User: The target is a thioesterase family protein from Alistipes.

Target sequence: MARKTEIPIQKRFSDVDSFHHVNNVSQQMYFDVGKVDYYRRVLGEDVLFDRLRIITVATSTSYLGQIRLEDEIAVTTVASKVGNKSVTLAQQLIHTAADGSRRVCSESTSVMVAFDFAAQQAVPVPDAWRKRMLGDGTDSSHSR

Starting nanobody, numbered sequentially: EVQLVESGGGLVQAGGSLRLSCVASGIGANLDVMAWYRQPPGNERDWVATIPDDITMYADSVKGRFTVSRDNAKNTLYLQMNSLEPEDTATYYCWDIDEDIWGQGTLVTVSS

Folding the sequences together gives this model.
Amino acid sequence: MARKTEIPIQKRFSDVDSFHHVNNVSQQMYFDVGKVDYYRRVLGEDVLFDRLRIITVATSTSYLGQIRLEDEIAVTTVASKVGNKSVTLAQQLIHTAADGSRRVCSESTSVMVAFDFAAQQAVPVPDAWRKRMLGDGTDSSHSR
Amino acid sequence: EVQLVESGGGLVQAGGSLRLSCVASGIGANLDVMAWYRQPPGNERDWVATIPDDITMYADSVKGRFTVSRDNAKNTLYLQMNSLEPEDTATYYCWDIDEDIWGQGTLVTVSS
């Protein structure tokens, strides 16, 4: 079962436009917060600062509903696909209402590549990352 | 090893259409995570479209005019290009992102 993370987002007054709705640029920053949180908790520690990193090659976002400054929001992140050298991350920006109901305000999909900055090339996703992203790490079936 | 071969390029007048093909071959070849890029003469390579799984991401300059599709039975990725403009003149490349393999490209020339 793929590991899914969720992180609450604290908004700032500058995140909203003059109609009190969170703008699209701020929502992209929230998705980035979700990615950093996911890297830390799922891939481990210092993936952002080490030689071996994960970089974005393409992103697509759908803005499905408006978000007001007072709305409680969080970003969820999960790996929807882990290939040989690539990872596809699926993210949702979710509003939780006072009664506990939840709605998806935006969705974002990012194609990422495992990258060795010293060698300047894409590399296979490390087995340790694959195990942590997919939730058990016991897949020794050898997809032969 | 996965290999990609693009085809379908050629000379076309502005307003016309072309369909490019990218055939993937070799052990383990698939079309799961693919992209199209283009390189205009004398310029850097520009992103055109990326296809993770079941959604397609397009550059703004081609939205509504270009469509990507797959034929998994033939291991072929297509780029349907409509309403072509001289600015679309470029060598078009497909990229297997997961294997980090590029094709050799196919030249598209759009005359005014």
């Amino acid at each position: 079962m793929a590991r899914k993370t969720e992180i609450p987002i604290q908004k700032r007054f500058s995140d909203v436009d003059s109609f009190h709705h969170v703008n699209n640029v701020s929502q992209q920053m929230y998705f980035d917060v979700g990615k950093v949180d996911y890297y830390r908790r799922v891939l481990g520690e210092d993936v952002l600062f080490d030689r071996l990193r994960i970089i974005t090659v393409a992103t697509s976002t759908s803005y499905l509903g408006q978000i007001r400054l007072e709305d409680e929001i969080a970003v969820t992140t999960v790996a929807s696909k882990v290939g040989n050298k690539s990872v596809t991350l699926a993210q949702q920006l979710i509003h939780t209402a006072a009664d506990g109901s939840r709605r998806v305000c935006s969705e974002s999909t990012s194609v990422m590549v495992a990258f060795d900055f010293a060698a300047q090339q894409a590399v296979p996703v490390p087995d340790a990352w694959r195990k942590r992203m997919l939730g058990d790490g016991t897949d020794s079936s050898h997809s032969r | 090893e996965v290999q990609l071969v693009e085809s379908g390029g050629g000379l076309v007048q502005a307003g016309g259409s072309l369909r490019l093909s990218c055939v993937a071959s070799g052990i383990g070849a698939n079309l799961d995570v693919m992209a199209w890029y283009r390189q205009p003469p004398g310029n850097e390579r520009d992103w055109v479209a990326t296809i993770p799984d079941d959604i397609t991401m397009y550059a703004d300059s081609v939205k509504g005019r270009f469509t990507v599709s797959r034929d998994n039975a033939k291991n072929t990725l297509y780029l349907q290009m409509n309403s072509l403009e001289p600015e679309d003149t470029a060598t078009y490349y497909c990229w297997d992102i997961d294997e980090d393999i590029w094709g050799q490209g196919t030249l598209v020339t759009v005359s005014s």

All structures and binding outcomes here are computed predictions, not laboratory measurements.

Does I97V weaken the interaction between the binder and the target?

Expert: No, the predicted interaction is essentially unaffected. In the binder's CDR3, I97 only grazes target V57, S86, V111 and V113. Valine trades V57 for an equally faint touch on target K85, so the lost methyl group probably contributes little. The starting sequence remains the working design.

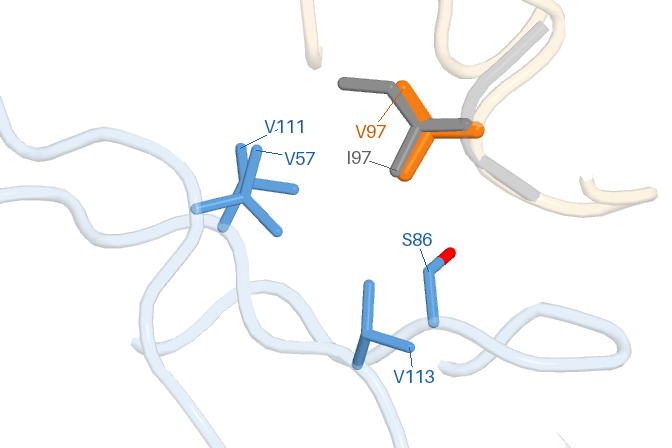
I97V beside target V57, S86, V111 and V113, with the old side chain gray, the new one orange and target residues blue. Dashes in these pictures mark polar contacts in a single prediction; a bond that most other predictions lack is treated as absent in the text.

User: Does M57I hurt binding?

Expert: No, predicted binding is essentially unchanged. The binder's M57, in CDR2, lies across target A58, T59, S60, T109 and V111. The shorter isoleucine keeps A58, T59 and S60, which appears to be enough. M57 stays.

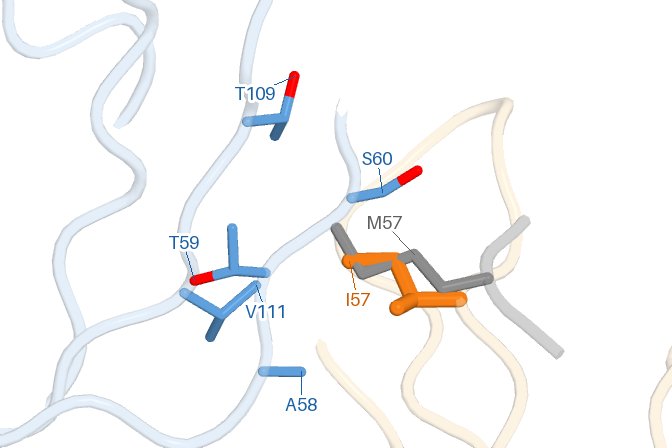
M57I with target A58, T59, S60, T109 and V111.

User: Tighter or looser binding after D98T?

Expert: Looser, the predictions say. D98 in CDR3 rests against target G83 and N84 and hydrogen-bonds to the backbone of N84, K85 and S86, as well as the S86 side chain. The threonine variant cannot be placed reliably. A carboxylate suits a loop presenting backbone NH groups, and a hydroxyl probably cannot replace it. D98 stays.

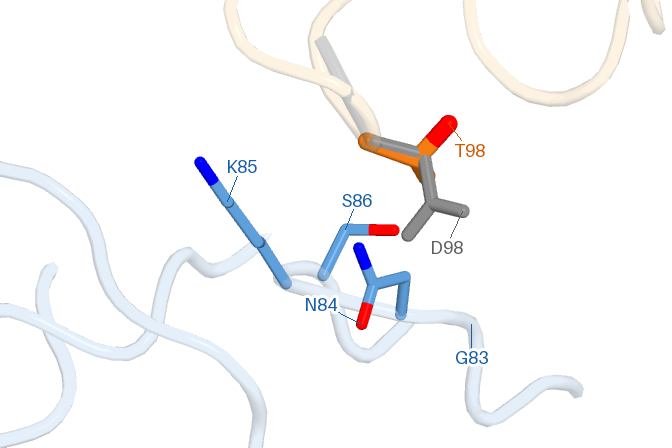
D98T laid onto the earlier pose, with target G83, N84, K85 and S86.

User: Does E99I weaken the interaction?

Expert: Yes, it weakens the predicted interaction. E99 in CDR3 only brushes target N84 and K85, yet with isoleucine no dependable binding mode emerges. Such light contacts hardly explain the loss, though an acid may suit the nearby lysine better than a hydrocarbon does. E99 stays.

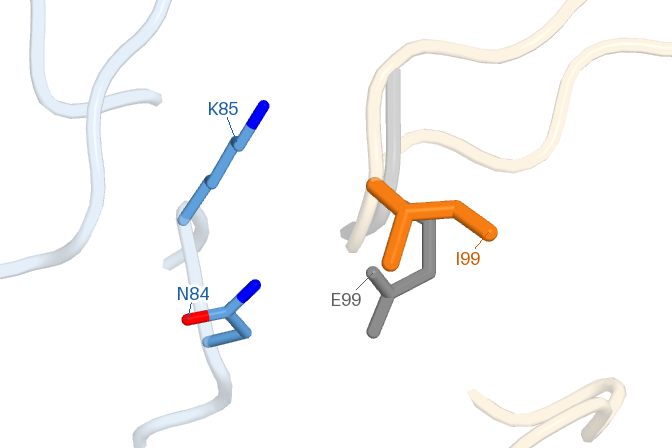
E99I laid onto the earlier pose, near target N84 and K85.

User: Does I55K hurt binding?

Expert: No, it is predicted to help. I55 in CDR2 skims target T109, while lysine makes no lasting contact, so the contacts leave the gain unexplained. A polar side chain may simply suit the edge of the interface. I55K enters the working design.

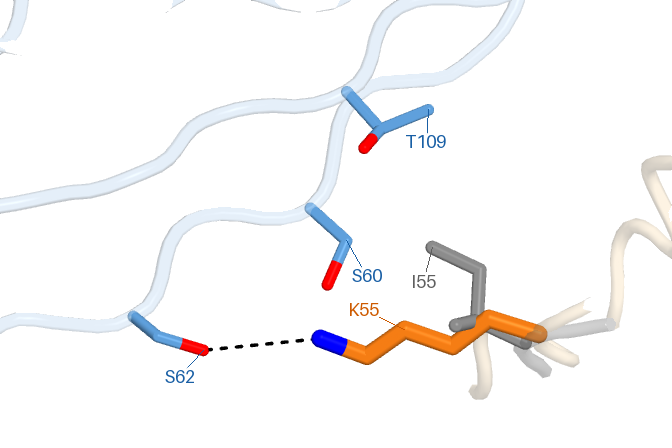
I55K near target S60, S62 and T109.

User: Tighter or looser after T50V and P52V together?

Expert: Tighter, as modelled. In CDR2, V50 keeps threonine's packing against target A58 and V111, while V52 keeps proline's contact with V111 and adds target K81. Binder K55 settles against target T109, I97 eases off target V111, and D98 rearranges its backbone hydrogen bonds.

Valines plausibly suit the nonpolar A58 and V111 patch, but neither change can be credited alone. Both are carried forward.

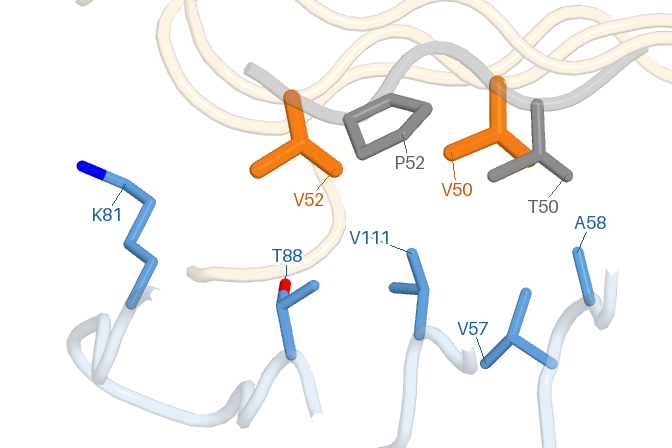
T50V and P52V with target V57, A58, K81, T88 and V111.

User: On this working design, does I97V weaken the interaction?

Expert: No, the computed interaction is about the same. Valine keeps isoleucine's faint contacts with target K85, S86 and V113 but drops V57 and V111, and binder V52 slips off target K81. These contacts seem marginal, and I97 stays.

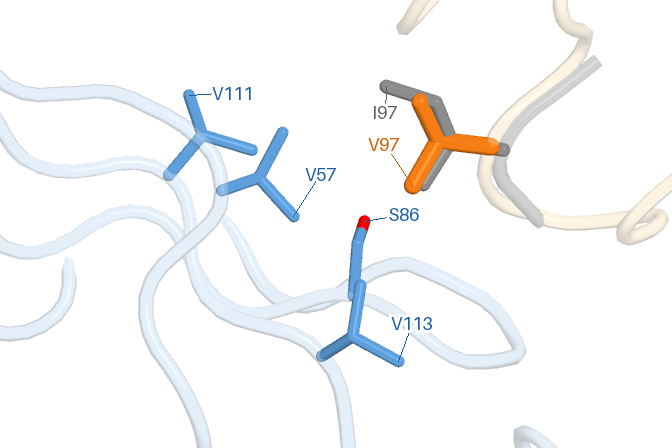
I97V with target V57, S86, V111 and V113.

User: Do D32Y and D98S together hurt binding?

Expert: Yes, they hurt predicted binding badly. D32 in CDR1 has only slight contact with target K81, whereas D98 is hydrogen-bonded into the target's G83 to S86 stretch. The variant has no trustworthy placement. Given D98T, losing that carboxylate is the likelier cause, although the tyrosine may contribute. Neither is kept.

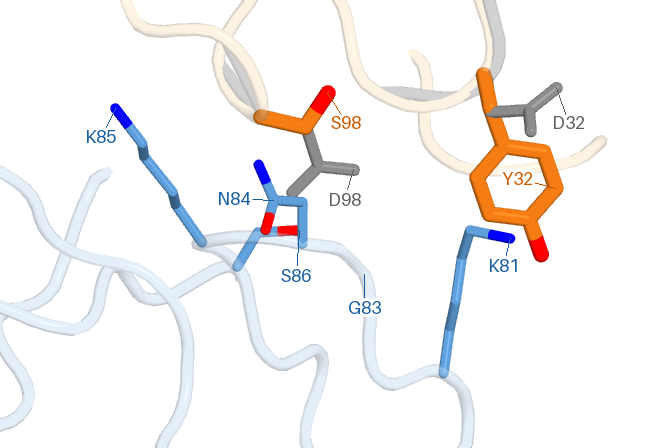
D32Y and D98S laid onto the earlier pose, with target K81, G83, N84, K85 and S86.

User: Tighter or looser after D32P?

Expert: Neither, really, in the predictions. Proline grazes target K81 just as aspartate does, and binder D100 gains contact with target K85. The charge at position 32 therefore looks dispensable, but the working design keeps D32.

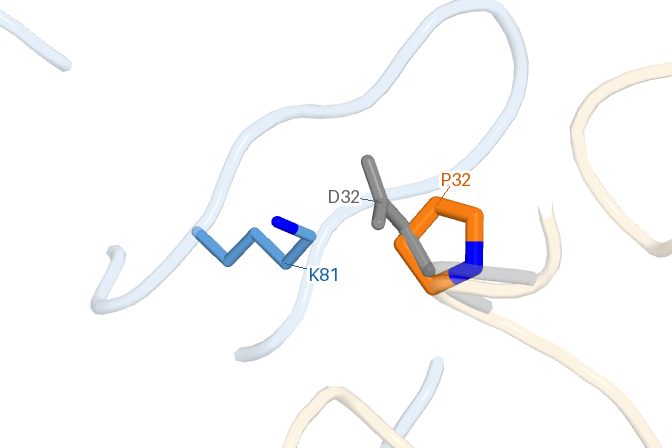
D32P beside target K81.

User: Do V50Y and V52I weaken the interaction?

Expert: Yes, the predicted interaction is far weaker. Y50 keeps target A58 and hydrogen-bonds to the backbone of target V57, but loses V111. I52 keeps V111 and loses target K81. Binder V33, W47 and M57 also come away from target K81, A58 and V111, respectively.

The added bulk probably pries the surfaces apart, costing more than a hydrogen bond repays, though either change could be responsible. Both valines stay.

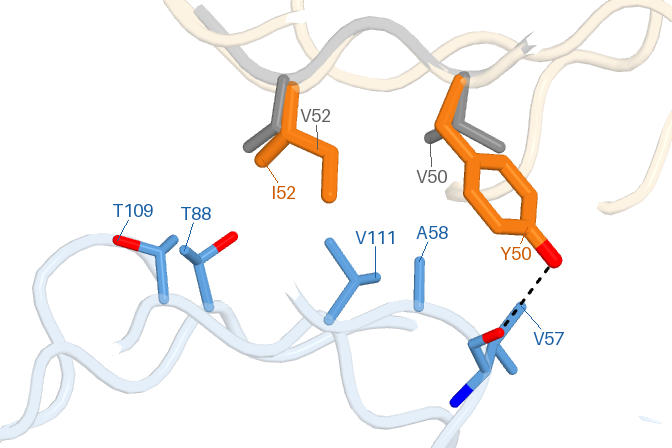
V50Y and V52I, with the old binder laid onto the new pose, near target V57, A58, T88, T109 and V111.

User: Do K55L and W95I hurt binding?

Expert: No, modelled binding is essentially unchanged. Leucine rests on target T109 as lysine does, while I95 in CDR3 gives up tryptophan's contact with target V57. Binder V52 leaves target V111, and D98 shifts a backbone hydrogen bond from target N84 to K85. The changes could each be neutral or could offset each other. Neither is kept.

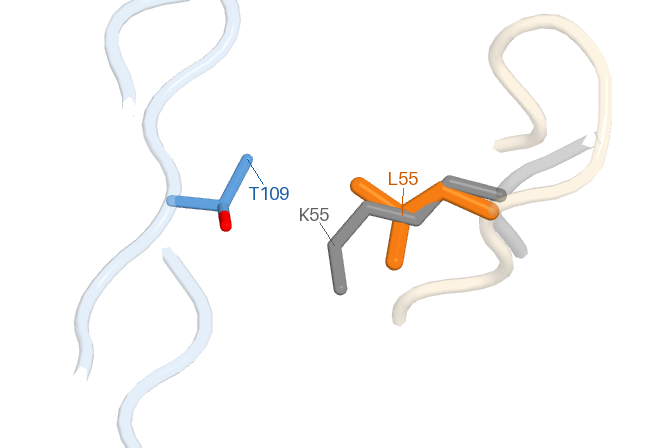
K55L beside target T109.

User: Tighter or looser after W95A?

Expert: Tighter, by prediction. Alanine loses the tryptophan's packing on target V57 and makes no stable contact itself. However, binder I97 now sits against target V111, and D98 packs against target S86 and moves a backbone hydrogen bond from N84 to K85. Binder V52 loses target K81 and V111.

A very small side chain may let CDR3 seat better, which the larger isoleucine might not allow. W95A joins the working design.

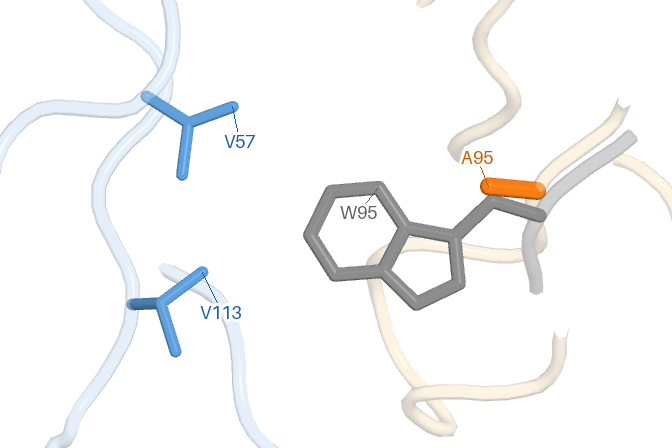
W95A near target V57 and V113.

User: Does N30R weaken the interaction?

Expert: No, the predicted interaction is essentially unaffected. N30 in CDR1 has no regular target partner, and arginine only just reaches target N84. Binder D32 gains a salt bridge with target K81, and W47 meets target T59, but these additions bring no clear benefit. N30 stays.

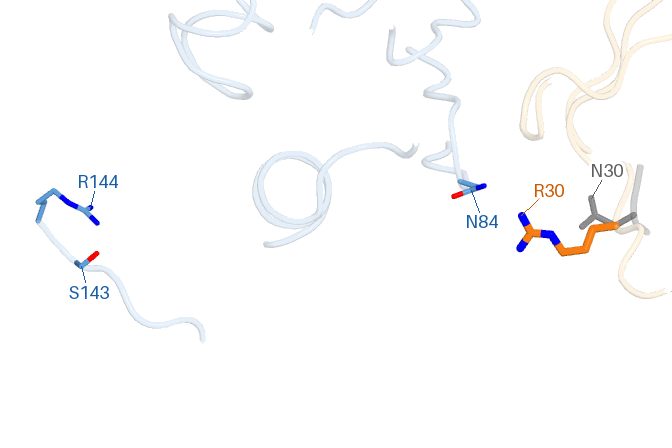
N30R with target N84, S143 and R144.

User: Does K55H hurt binding?

Expert: No, computed binding holds about level. Histidine lies against target T109 just as lysine does, suggesting that this contact needs neither a long side chain nor a full positive charge. K55 stays.

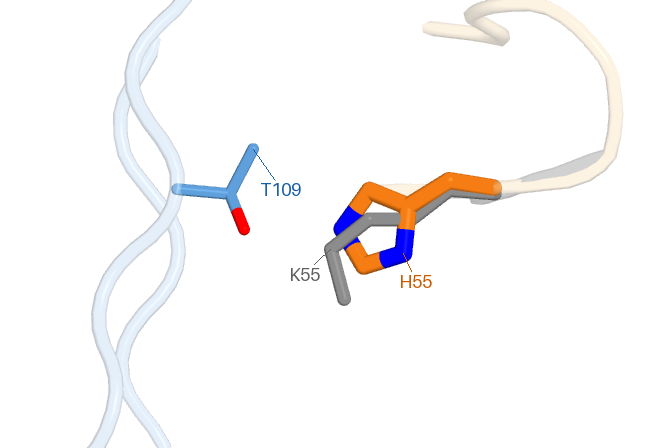
K55H beside target T109.

User: Tighter or looser after V33N?

Expert: Looser, according to the predictions. V33 in CDR1 packs against target K81, and asparagine hydrogen-bonds to it instead. Lysine has a long hydrocarbon stem, and nonpolar contact there may be worth more than a hydrogen bond that competes with water. V33 stays.

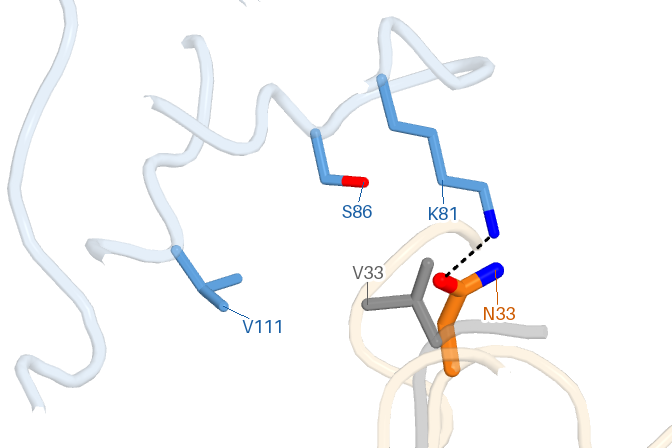
V33N with target K81, S86 and V111.

User: Do V50L and D53E weaken the interaction?

Expert: Yes, they greatly weaken the predicted interaction. In CDR2, V50 lightly touches target A58 and V111, while D53 packs against target K81 and forms a salt bridge with it. With both side chains longer, no credible pose is found. Leucine may crowd the surface, or glutamate may misplace the charge, and this design cannot tell them apart. Neither is kept.

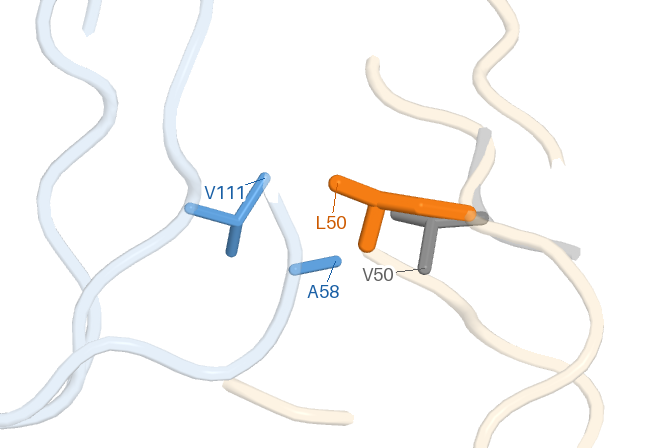
V50L laid onto the earlier pose, near target A58 and V111.

User: Which design is best overall, and what does this target want from a binder?

Expert: The best carries T50V, P52V, I55K and W95A. It is predicted to bind far better than the start, with a confidently modelled interface.

Final sequence: EVQLVESGGGLVQAGGSLRLSCVASGIGANLDVMAWYRQPPGNERDWVAVIVDDKTMYADSVKGRFTVSRDNAKNTLYLQMNSLEPEDTATYYCADIDEDIWGQGTLVTVSS

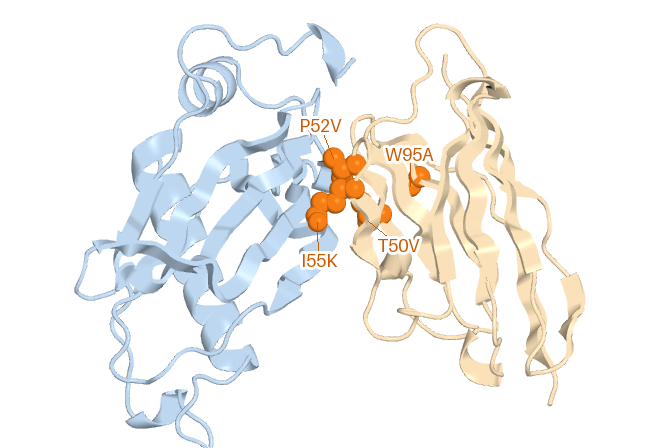
The final complex, with the target pale blue, the binder pale orange and the side chains that differ from the start as orange spheres.

The predictions favor an aspartate at binder position 98, hydrogen-bonded into the target's G83 to S86 stretch, with E99 beside it bonding to target N84. At target K81, they favor nonpolar packing from binder V33, alongside a salt bridge from D53.

Across the target's strands, binder W47 meets V57 and A58, M57 covers A58 to S60, T109 and V111, and I97 rests on V111. Modest hydrophobic side chains fit here: isoleucine also serves at 57 and valine at 97. Valines are favored as a pair at 50 and 52, with V52 ending up against target T88. So are alanine at 95 and lysine or histidine at 55, while positions 30 and 32 appear tolerant.

The predictions argue against replacing the acids at 98 and 99, putting a polar residue at 33, or enlarging position 50 together with 52 or 53. A new hydrogen bond is not expected to make up for lost packing on this surface.